The site on this target, a NadR/Ttd14 AAA domain-containing protein from an unclassified Caudoviricetes phage, posed a problem of mixed chemistry. Its largely helical surface set acidic and basic side chains right beside hydrophobic ones, so a binder had to cover greasy patches without leaving nearby charges stranded from water. Every structure and binding effect described here came from computation, and none from experiment.

Target sequence: MSKIIFLCGSSSVGKTTIMHALEKYGAKPVVMSFRHVRAKLNNPSWADLGRKAALARQQQTLGFDIYRERLTEASGWKDDETYVFERCPVDIAGYSHSFRLNKLAMEMVEESISLFKLLADVHKVALIYRPVDMSFRYDRDDNARPSMHVRMKCDSFIDTNIDYVAQALSRSKNFKFMRSFVNDGEEIEDILKLVK

Starting antibody Fv: VH: QVQLQQSGAELVRPGTSVKMSCKAAGYRFAMLPTGWIKQRPGHGLEWIGDILPVYGELNYNEKFKVKATLTADTSSVTAYMQLSSLTSEDSAIYYCTRGGTSPFHYWGQGTLVTVSA VL: DIVMTQSPSSLAMSVGQKVTLSCKSSQSYTRGLSPTSALAWYQQKPGQSPKMLVYFGFLPASGVPDRFIGSGSGTDFTLTISSVQAEDLADYFCQQKYNNRYTFGAGTKLELK

Predicted starting complex, target first:
Amino acid sequence: MSKIIFLCGSSSVGKTTIMHALEKYGAKPVVMSFRHVRAKLNNPSWADLGRKAALARQQQTLGFDIYRERLTEASGWKDDETYVFERCPVDIAGYSHSFRLNKLAMEMVEESISLFKLLADVHKVALIYRPVDMSFRYDRDDNARPSMHVRMKCDSFIDTNIDYVAQALSRSKNFKFMRSFVNDGEEIEDILKLVK
Amino acid sequence: QVQLQQSGAELVRPGTSVKMSCKAAGYRFAMLPTGWIKQRPGHGLEWIGDILPVYGELNYNEKFKVKATLTADTSSVTAYMQLSSLTSEDSAIYYCTRGGTSPFHYWGQGTLVTVSA
Amino acid sequence: DIVMTQSPSSLAMSVGQKVTLSCKSSQSYTRGLSPTSALAWYQQKPGQSPKMLVYFGFLPASGVPDRFIGSGSGTDFTLTISSVQAEDLADYFCQQKYNNRYTFGAGTKLELK
């Protein structure tokens, strides 16, 4: 039975650090980048995504469709490996909300629940949500990353909806949920235990 | 690794039936669809249909809905296609594929069917 | 059902030349949370099974050389081979998924000049 760890949260919450720590314990990272999607759309600025709903919808729906394909493929995995996804489908919903695609964002939340149920039927799944620490300071804006405003709206949406997602999966015996607040070795071991 | 191994070539007479197999390995066969593709010499590729074994869900091209019957056996990890009422137009190479939500990533080696009087 | 129109039907090229293959669909590519269509490109060498080169119209399949570039949207799609190699001589097929139906183009045969 494969073991799948999803790291959930905006780009600013330190997911890469958790992923690297898990990798040292033998987890295989799965990169779910929007880079190809954004390049196909001529790398729109974050301001353009906020103003141009059709463009934002194109980016977010294509990215989610590719993510859905990846997770559907993962349901067919037949090994005992541990995989860590640096992004979860709820993250995509959070950014879609930041672009004022509110109905789409809620549809993505509902489909994320369905995708997690599909995976938990055949694999051990852990959803690790890392909220923004109140002491954390967002990086300066750059064109390669979402603006601080976009990331803060994304964080708020995910935080509001993550309990709904966890509740919907509470009866799945192969699904576990954890809020991550620290990046120490004890927490990394606790994460690994969730999929044991 | 994903592997699809198809049954061997068939030489059959018009008006008969033929059943071919596609044995899967390297993935959870029940969780992903197995598709079937026809290729005639000098003609392109035609999608026949697919089956999702976990639910027995079938999806046929209407052109082939009467001609082809798709089944799957999860205990033997094998998908099957039966072609009925064979004619010379059924002479082709038939491929099985493993899909997902995307098009066909993995293909079997093909089964040649020759329908000859 | 949709119709996929590929052009040209055949093309003779020298090693190192840029090749552009066209695929046109009778139906628009449509995406959503329940996507109704997607486009792929396949290469088939004589005596072999088809091999996927591109999916979602632009994403390279695993192990596909960088010279294979999928592009386009809506109803018009292209596969570009930026610098043709001898091993690229094959038949090329586009394929679209639309409403859980799959349709292939008639193919383009790429030959060495």
């Amino acid at each position: 039975m494969s073991k799948i760890i999803f790291l959930c949260g905006s780009s600013s919450v330190g997911k890469t650090t958790i992923m690297h720590a898990l990798e040292k314990y033998g987890a295989k990272p799965v990169v779910m980048s929007f880079r190809h999607v954004r390049a196909k759309l001529n790398n729109p600025s974050w301001a353009d995504l906020g103003r141009k709903a059709a463009l934002a919808r194109q980016q977010q729906t294509l990215g989610f469709d590719i993510y859905r394909e990846r997770l559907t493929e993962a349901s067919g995995w037949k090994d005992d490996e541990t995989y860590v996804f640096e992004r979860c489908p709820v993250d995509i919903a959070g950014y879609s909300h930041s672009f004022r695609l509110n109905k789409l964002a809620m549809e993505m939340v509902e489909e994320s629940i369905s995708l997690f149920k599909l995976l938990a039927d055949v694999h051990k799944v852990a959803l690790i949500y890392r909220p923004v620490d109140m002491s954390f300071r967002y990086d300066r804006d750059d064109n390669a990353r979402p603006s601080m405003h976009v990331r803060m709206k994304c964080d708020s949406f995910i935080d509001t909806n993550i309990d709904y997602v966890a509740q919907a999966l509470s009866r799945s015996k192969n699904f576990k949920f954890m809020r991550s607040f620290v990046n120490d070795g004890e927490e990394i071991e606790d994460i690994l235990k969730l999929v044991k | 690794q994903v592997q699809l191994q198809q049954s061997g070539a068939e030489l059959v007479r018009p008006g008969t039936s033929v059943k071919m197999s596609c044995k899967a390995a390297g993935y959870r066969f029940a969780m992903l669809p197995t598709g079937w593709i026809k290729q005639r010499p000098g003609h392109g590729l035609e999608w026949i249909g697919d089956i999702l074994p976990v639910y027995g869900e079938l999806n046929y091209n209407e052109k082939f809905k009467v001609k082809a019957t798709l089944t799957a056996d999860t205990s033997s990890v094998t998908a099957y296609m039966q072609l009925s009422s064979l004619t010379s137009e059924d002479s082709a190479i038939y491929y099985c594929t493993r899909g997902g939500t995307s098009p066909f990533h993995y293909w079997g080696q093909g089964t040649l069917v020759t329908v000859s009087a | 059902d949709i119709v996929m129109t590929q052009s040209p039907s055949s093309l003779a090229m020298s090693v190192g030349q840029k090749v552009t293959l066209s695929c046109k669909s009778s139906q628009s590519y449509t995406r959503g949370l329940s996507p109704t269509s997607a486009l792929a490109w396949y290469q088939q060498k004589p005596g072999q099974s088809p091999k996927m080169l591109v999916y979602f119209g632009f994403l390279p399949a695993s192990g596909v050389p960088d010279r294979f570039i999928g592009s386009g949207s809506g109803t018009d799609f292209t596969l570009t081979i930026s610098s043709v190699q001898a091993e690229d001589l094959a038949d090329y097929f586009c394929q679209q998924k639309y409403n859980n139906r799959y349709t292939f183009g008639a193919g383009t045969k790429l030959e060495l000049k």

Residues are numbered sequentially along each chain, not by an antibody scheme. HC and LC mark the antibody's heavy and light chains, and residues without either label belong to the target.

At the start, HC CDR1 lay against Gly76, the adjoining loop and Val122, while HC CDR3 engaged Glu69 and Glu73. LC CDR1 reached Phe64 and Met108, and LC CDR2 covered a patch that included His36, Leu62 and Ile66. Each mutant was made from, and compared with, the best design so far, called the template.

## HC Y27W

HC Tyr27, in CDR1, only grazed Gly76 and Lys78. With tryptophan there, computed binding went down sharply, and no reliable binding pose emerged. So little direct contact could hardly explain the loss, but the tyrosine may have supported the loop that presented HC Arg28.

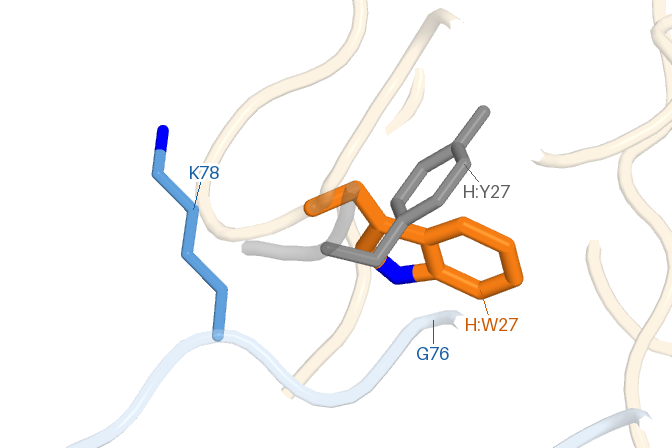
HC Y27W near Gly76 and Lys78, with the old side chain in gray, the new one in orange and target residues in blue. These views use one predicted model apiece and draw its polar contacts as dashes; the text counts only contacts that most of the models share.

## LC R31W and T36Y

Both positions lay in CDR1, where LC Arg31 rested on Leu62 and LC Thr36 made no lasting contact. The mutant was predicted to bind better and became the template.

LC Trp31 lay against Arg68, while LC Tyr36 reached Lys40 and Leu62. Elsewhere, HC Thr101 gained hydrogen bonds to Glu69, and LC Leu33 picked up Thr61 but lost Glu107 and its backbone bond to Arg68. A tyrosine ring suits both a leucine and the hydrocarbon stem of a lysine, although the gain could not be assigned to either mutation alone.

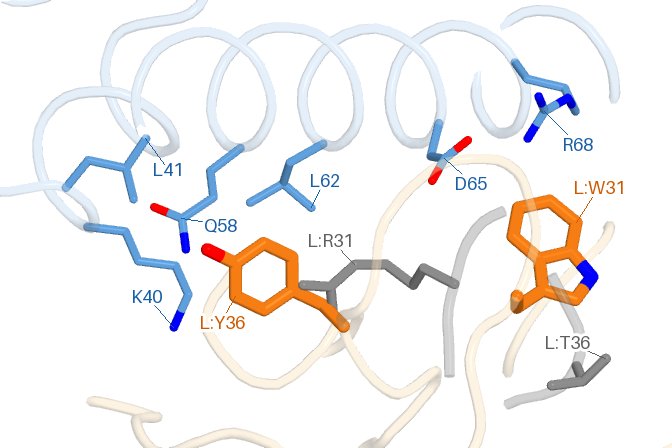
LC R31W and T36Y with Lys40, Leu62, Asp65 and Arg68.

## LC F56N

The ring of LC Phe56, in CDR2, sat across Asp65, Ile66 and Glu69. The asparagine mutant scored far below the template and could not be placed with confidence. A short, polar amide was probably a poor cover for Ile66 and the carbon atoms of the flanking acids.

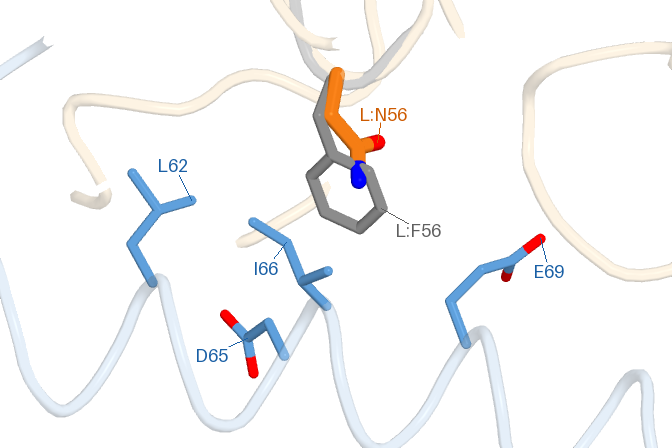
LC F56N beside Asp65, Ile66 and Glu69.

## HC G26D

HC Gly26, in CDR1, brushed Lys78. Aspartate was predicted to bind much worse, leaving no dependable pose. The nearby lysine might have offered a salt bridge, but glycine permits backbone angles that other residues resist, and the loop may have needed them.

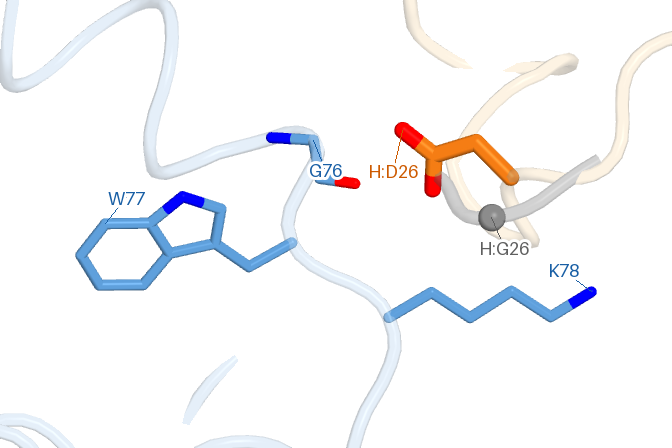
HC G26D near Gly76, Trp77 and Lys78.

## HC Y27M

Methionine replaced HC Tyr27, which had only marginal contact with Gly76 and Lys78. Computed binding went down steeply, and the pose was uncertain. Since neither a larger ring nor a flexible hydrophobic chain could substitute, tyrosine's particular shape may have mattered to the antibody's own structure.

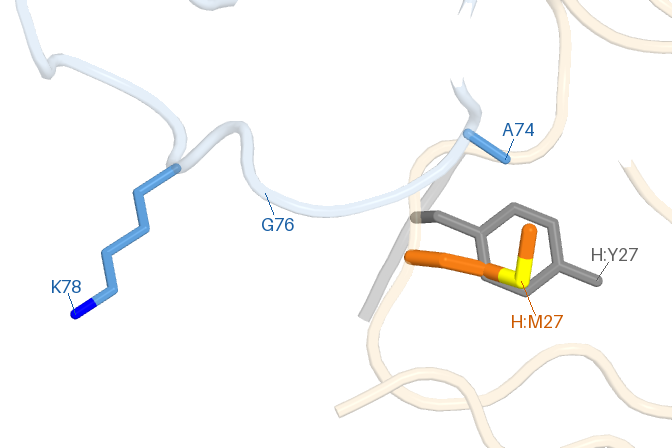
HC Y27M with Ala74, Gly76 and Lys78.

## HC R98Q and LC W31L

HC Arg98, at the base of CDR3, formed a salt bridge with Glu73, and LC Trp31 leaned on Arg68. This mutant scored far below the template, with no trustworthy pose. Neutral glutamine could not preserve the ion pair, which was a plausible cause, but the two mutations were not tested separately.

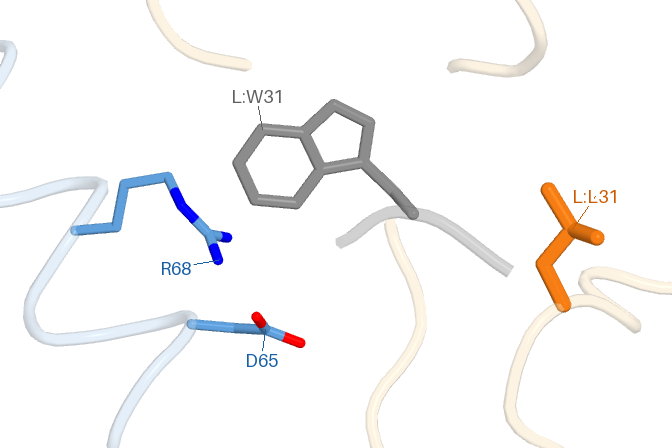
LC W31L near Asp65 and Arg68.

## HC P103S and H105K

Within CDR3, HC Pro103 had no steady contact, and HC His105 by now only skimmed Glu69 and Glu73. Computed binding went up, and both mutations were carried forward.

The contacts did not explain the gain. HC Ser103 just reached Glu69 and HC Lys105 held no target residue, while HC Met31 lost Ser75 and HC Thr101 lost its backbone bond to Glu69. Removing proline may have relaxed the loop, or lysine may have complemented the acidic surface from a distance.

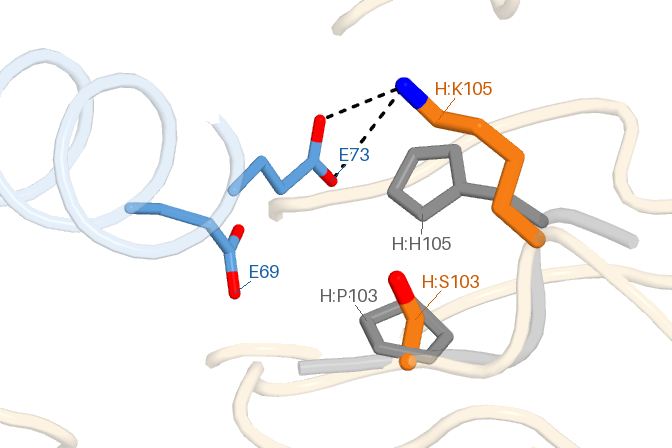
HC P103S and H105K near Glu69 and Glu73.

## HC G100Y

HC Gly100, in CDR3, made glancing contact with Thr72. The tyrosine mutant was predicted to bind worse. Its ring did settle against Thr72, and HC Arg98 packed more closely with Glu73, so added contact was not enough. The bulk may have strained a loop that relied on glycine's flexibility.

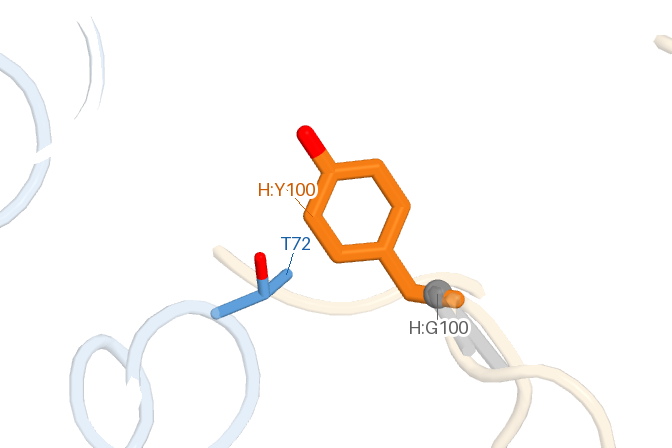
HC G100Y beside Thr72.

## HC S102H and LC F56R

HC Ser102, in CDR3, hydrogen-bonded to Glu69 through both backbone and side chain, while LC Phe56 covered Asp65, Ile66 and Glu69. The mutant scored far below the template and had no well-defined pose. Arginine might have paired with the acids, but it probably suited Ile66 poorly, and histidine may have been too large for serine's place. Either could have been responsible.

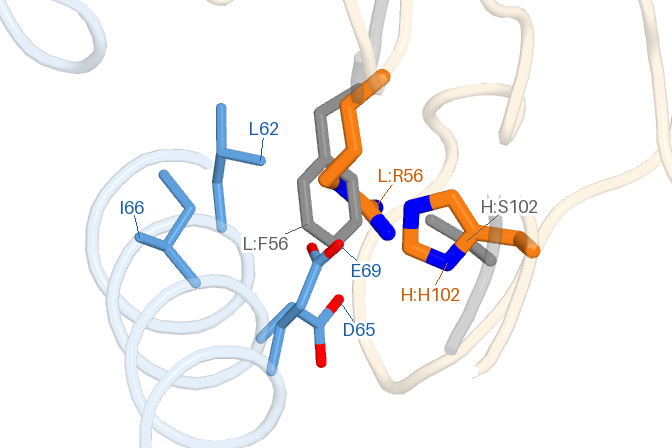
HC S102H and LC F56R with Asp65, Ile66 and Glu69.

## LC Y55R and F56M

LC Tyr55, a framework residue, lightly touched Glu69, next to LC Phe56 on Asp65, Ile66 and Glu69. Computed binding stayed about level, and the template was kept.

LC Met56 retained all three contacts, as a sizeable nonpolar side chain might, and LC Arg55 formed a salt bridge with Glu69. LC Trp31 and LC Pro60 also gained packing, but HC Ser102 lost its side-chain bond to Glu69. The glutamate may simply have traded partners, though opposing effects of the two mutations could also have cancelled.

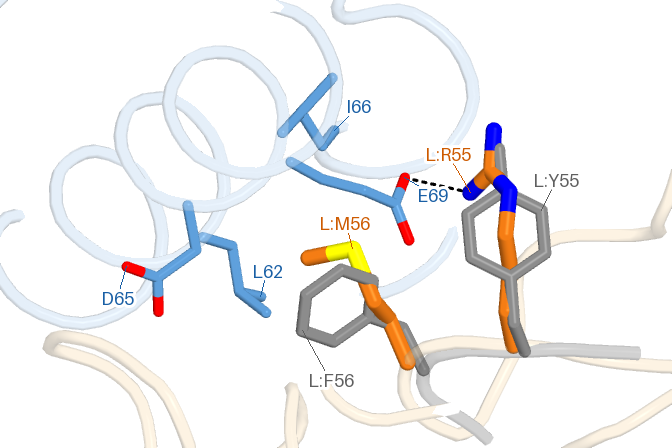
LC Y55R and F56M with Asp65, Ile66 and Glu69.

## LC L33R

LC Leu33, in CDR1, nestled against Thr61, Phe64 and Met108, with its backbone bonded to Asp65. The arginine mutant scored about the same as the template and was not adopted.

LC Arg33 kept Thr61 and the backbone bond and formed salt bridges with Glu107 and Glu111, but it gave up Phe64 and Met108 and came close to the like-charged Arg68. Nearby, LC Tyr36 gained Leu41 and LC Ser34 lost Thr61. The new ion pairs apparently just offset the repulsion and lost hydrophobic packing.

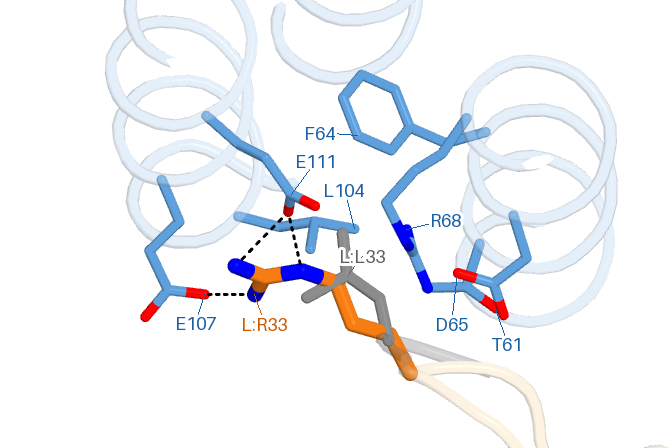
LC L33R among Thr61, Phe64, Arg68, Glu107 and Glu111.

## LC R101V

LC Arg101, in CDR3, had no persistent contact with the target. Valine left computed binding essentially unchanged, so the template stood. It made no steady contact either, consistent with a position outside the interface.

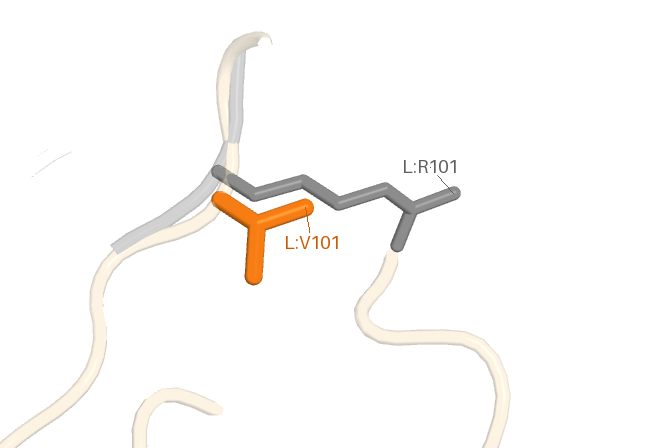
LC R101V, with no target residue close enough to be drawn.

## HC R28N and LC G32K

HC Arg28 lay along Gly76, Trp77 and Val122, bonding backbone to backbone with Gly76 and through its side chain to the Trp77 backbone. LC Gly32, in CDR1, sat at the fringe of Asp65 and Arg68. Together, the mutations were predicted to bind worse.

HC Asn28 kept the Gly76 contacts but no longer reached Trp77 or Val122. LC Lys32 met Arg68 and formed a salt bridge with Glu111, while LC Leu33 lost its backbone bond to Asp65 and HC Met31 regained Ser75. Shortening the arginine or disturbing the LC loop could each have outweighed the new ion pair.

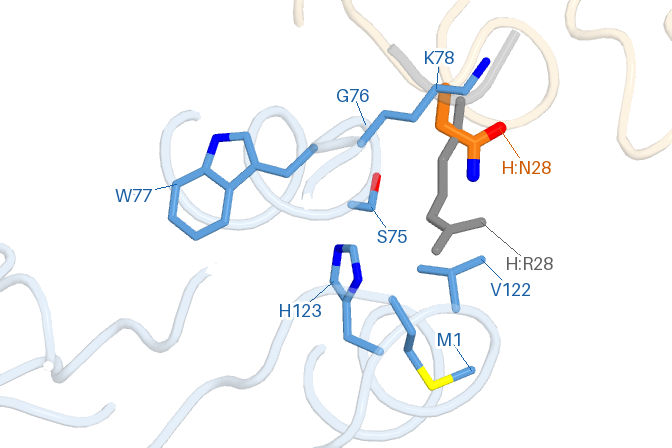
HC R28N near Gly76, Trp77 and Val122.

## LC F58D

LC Phe58, in CDR2, spanned His36, Lys40 and Leu62. With aspartate, computed binding went down. LC Asp58 formed a salt bridge with Lys40 but lost the other two residues. An exposed ion pair competes with water, and this one probably could not repay the loss of a broad nonpolar contact.

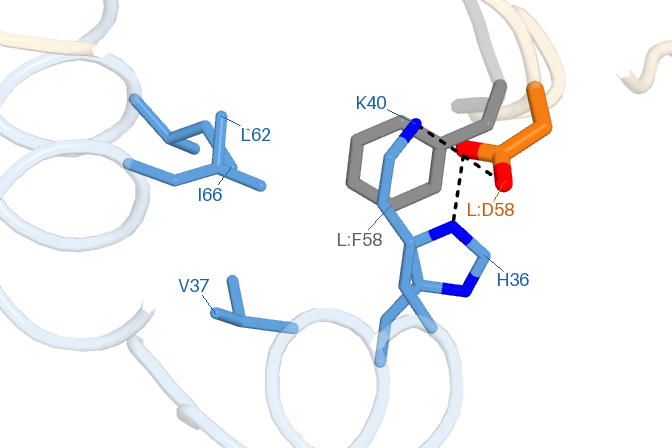
LC F58D with His36, Lys40 and Leu62.

## LC F56Y

This mutation added a single hydroxyl to LC Phe56, the ring over Asp65, Ile66 and Glu69. The mutant scored below the template. LC Tyr56 kept all three contacts and even hydrogen-bonded to Glu69 and the Asp65 backbone, so the contacts alone did not account for the drop. Stripping water from the hydroxyl may have cost more than those bonds returned, in keeping with a preference for nonpolar side chains here.

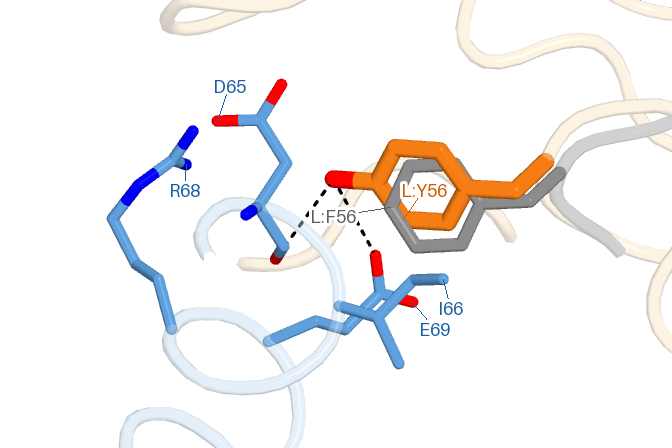
LC F56Y beside Asp65, Ile66 and Glu69.

## HC R28I and LC L59N

HC Arg28 held Gly76, Trp77 and Val122, and LC Leu59, in CDR2, lay on His36 and Ile66. The mutant was predicted to bind far worse, and no convincing pose was found. Isoleucine could not supply arginine's side-chain hydrogen bond, and asparagine put a polar group where leucine had covered Ile66. Their separate costs remained unknown.

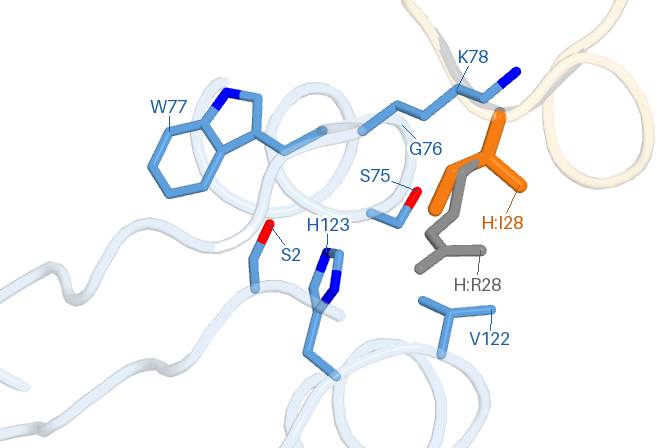
HC R28I near Gly76, Trp77 and Val122.

## LC W31G

In the current template, LC Trp31 had only faint contact with Asp65 and Glu69. Computed binding went up when glycine replaced it, and the mutant became the template.

LC Gly31 merely grazed Arg68, so no new contact explained the gain. Removing a bulky, little-used ring may have let the loop settle more comfortably. This also suggested, without isolating it, that LC Tyr36 had been the more useful half of the earlier pair.

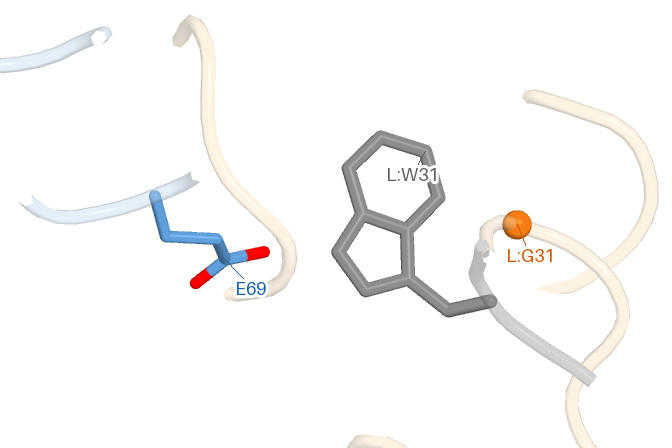
LC W31G near Glu69.

## What the target wants

The LC W31G mutant was the best design overall. Relative to the start it carried HC P103S and H105K with LC R31G and T36Y, and it was predicted to bind far better, with a confidently modelled interface.

Final sequence: VH: QVQLQQSGAELVRPGTSVKMSCKAAGYRFAMLPTGWIKQRPGHGLEWIGDILPVYGELNYNEKFKVKATLTADTSSVTAYMQLSSLTSEDSAIYYCTRGGTSSFKYWGQGTLVTVSA VL: DIVMTQSPSSLAMSVGQKVTLSCKSSQSYTGGLSPYSALAWYQQKPGQSPKMLVYFGFLPASGVPDRFIGSGSGTDFTLTISSVQAEDLADYFCQQKYNNRYTFGAGTKLELK

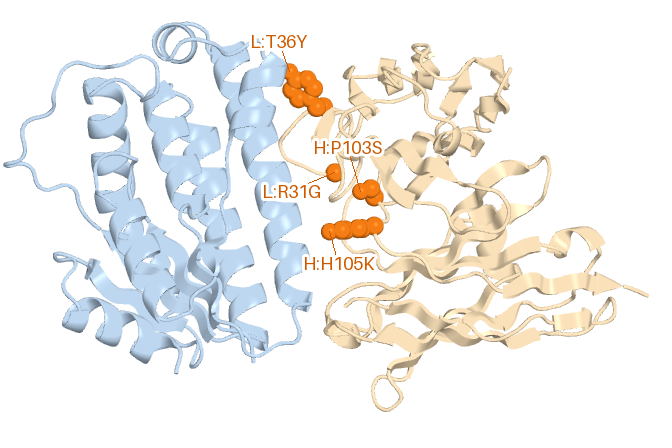
The final complex, with the target in pale blue, the antibody in pale orange and side chains that differ from the start as orange spheres.

The predictions favored nonpolar cover from the LC: phenylalanine at LC 56 over Ile66, phenylalanine at LC 58 and tyrosine at LC 36 around Lys40 and Leu62, and leucine at LC 59 on His36 and Ile66. Methionine was tolerated at LC 56 alongside LC Y55R. LC 33 accepted either leucine on Phe64 and Met108 or arginine reaching Glu107 and Glu111, and glycine was preferred to tryptophan at LC 31.

On the HC, the favored design kept Arg28 against the Gly76 and Trp77 backbone, Arg98 paired with target Glu73, and Ser102 bonded to target Glu69, although each was changed only together with another residue. HC Ser103 and HC Lys105 were favored as a pair.

The predictions argued against replacing HC Gly26, HC Tyr27 or HC Gly100, however slight their contacts, and against polar groups at LC 56. They also argued against trading the ring at LC 58 for a charge. At this mixed surface, an extra salt bridge or hydrogen bond did not by itself mean better computed binding.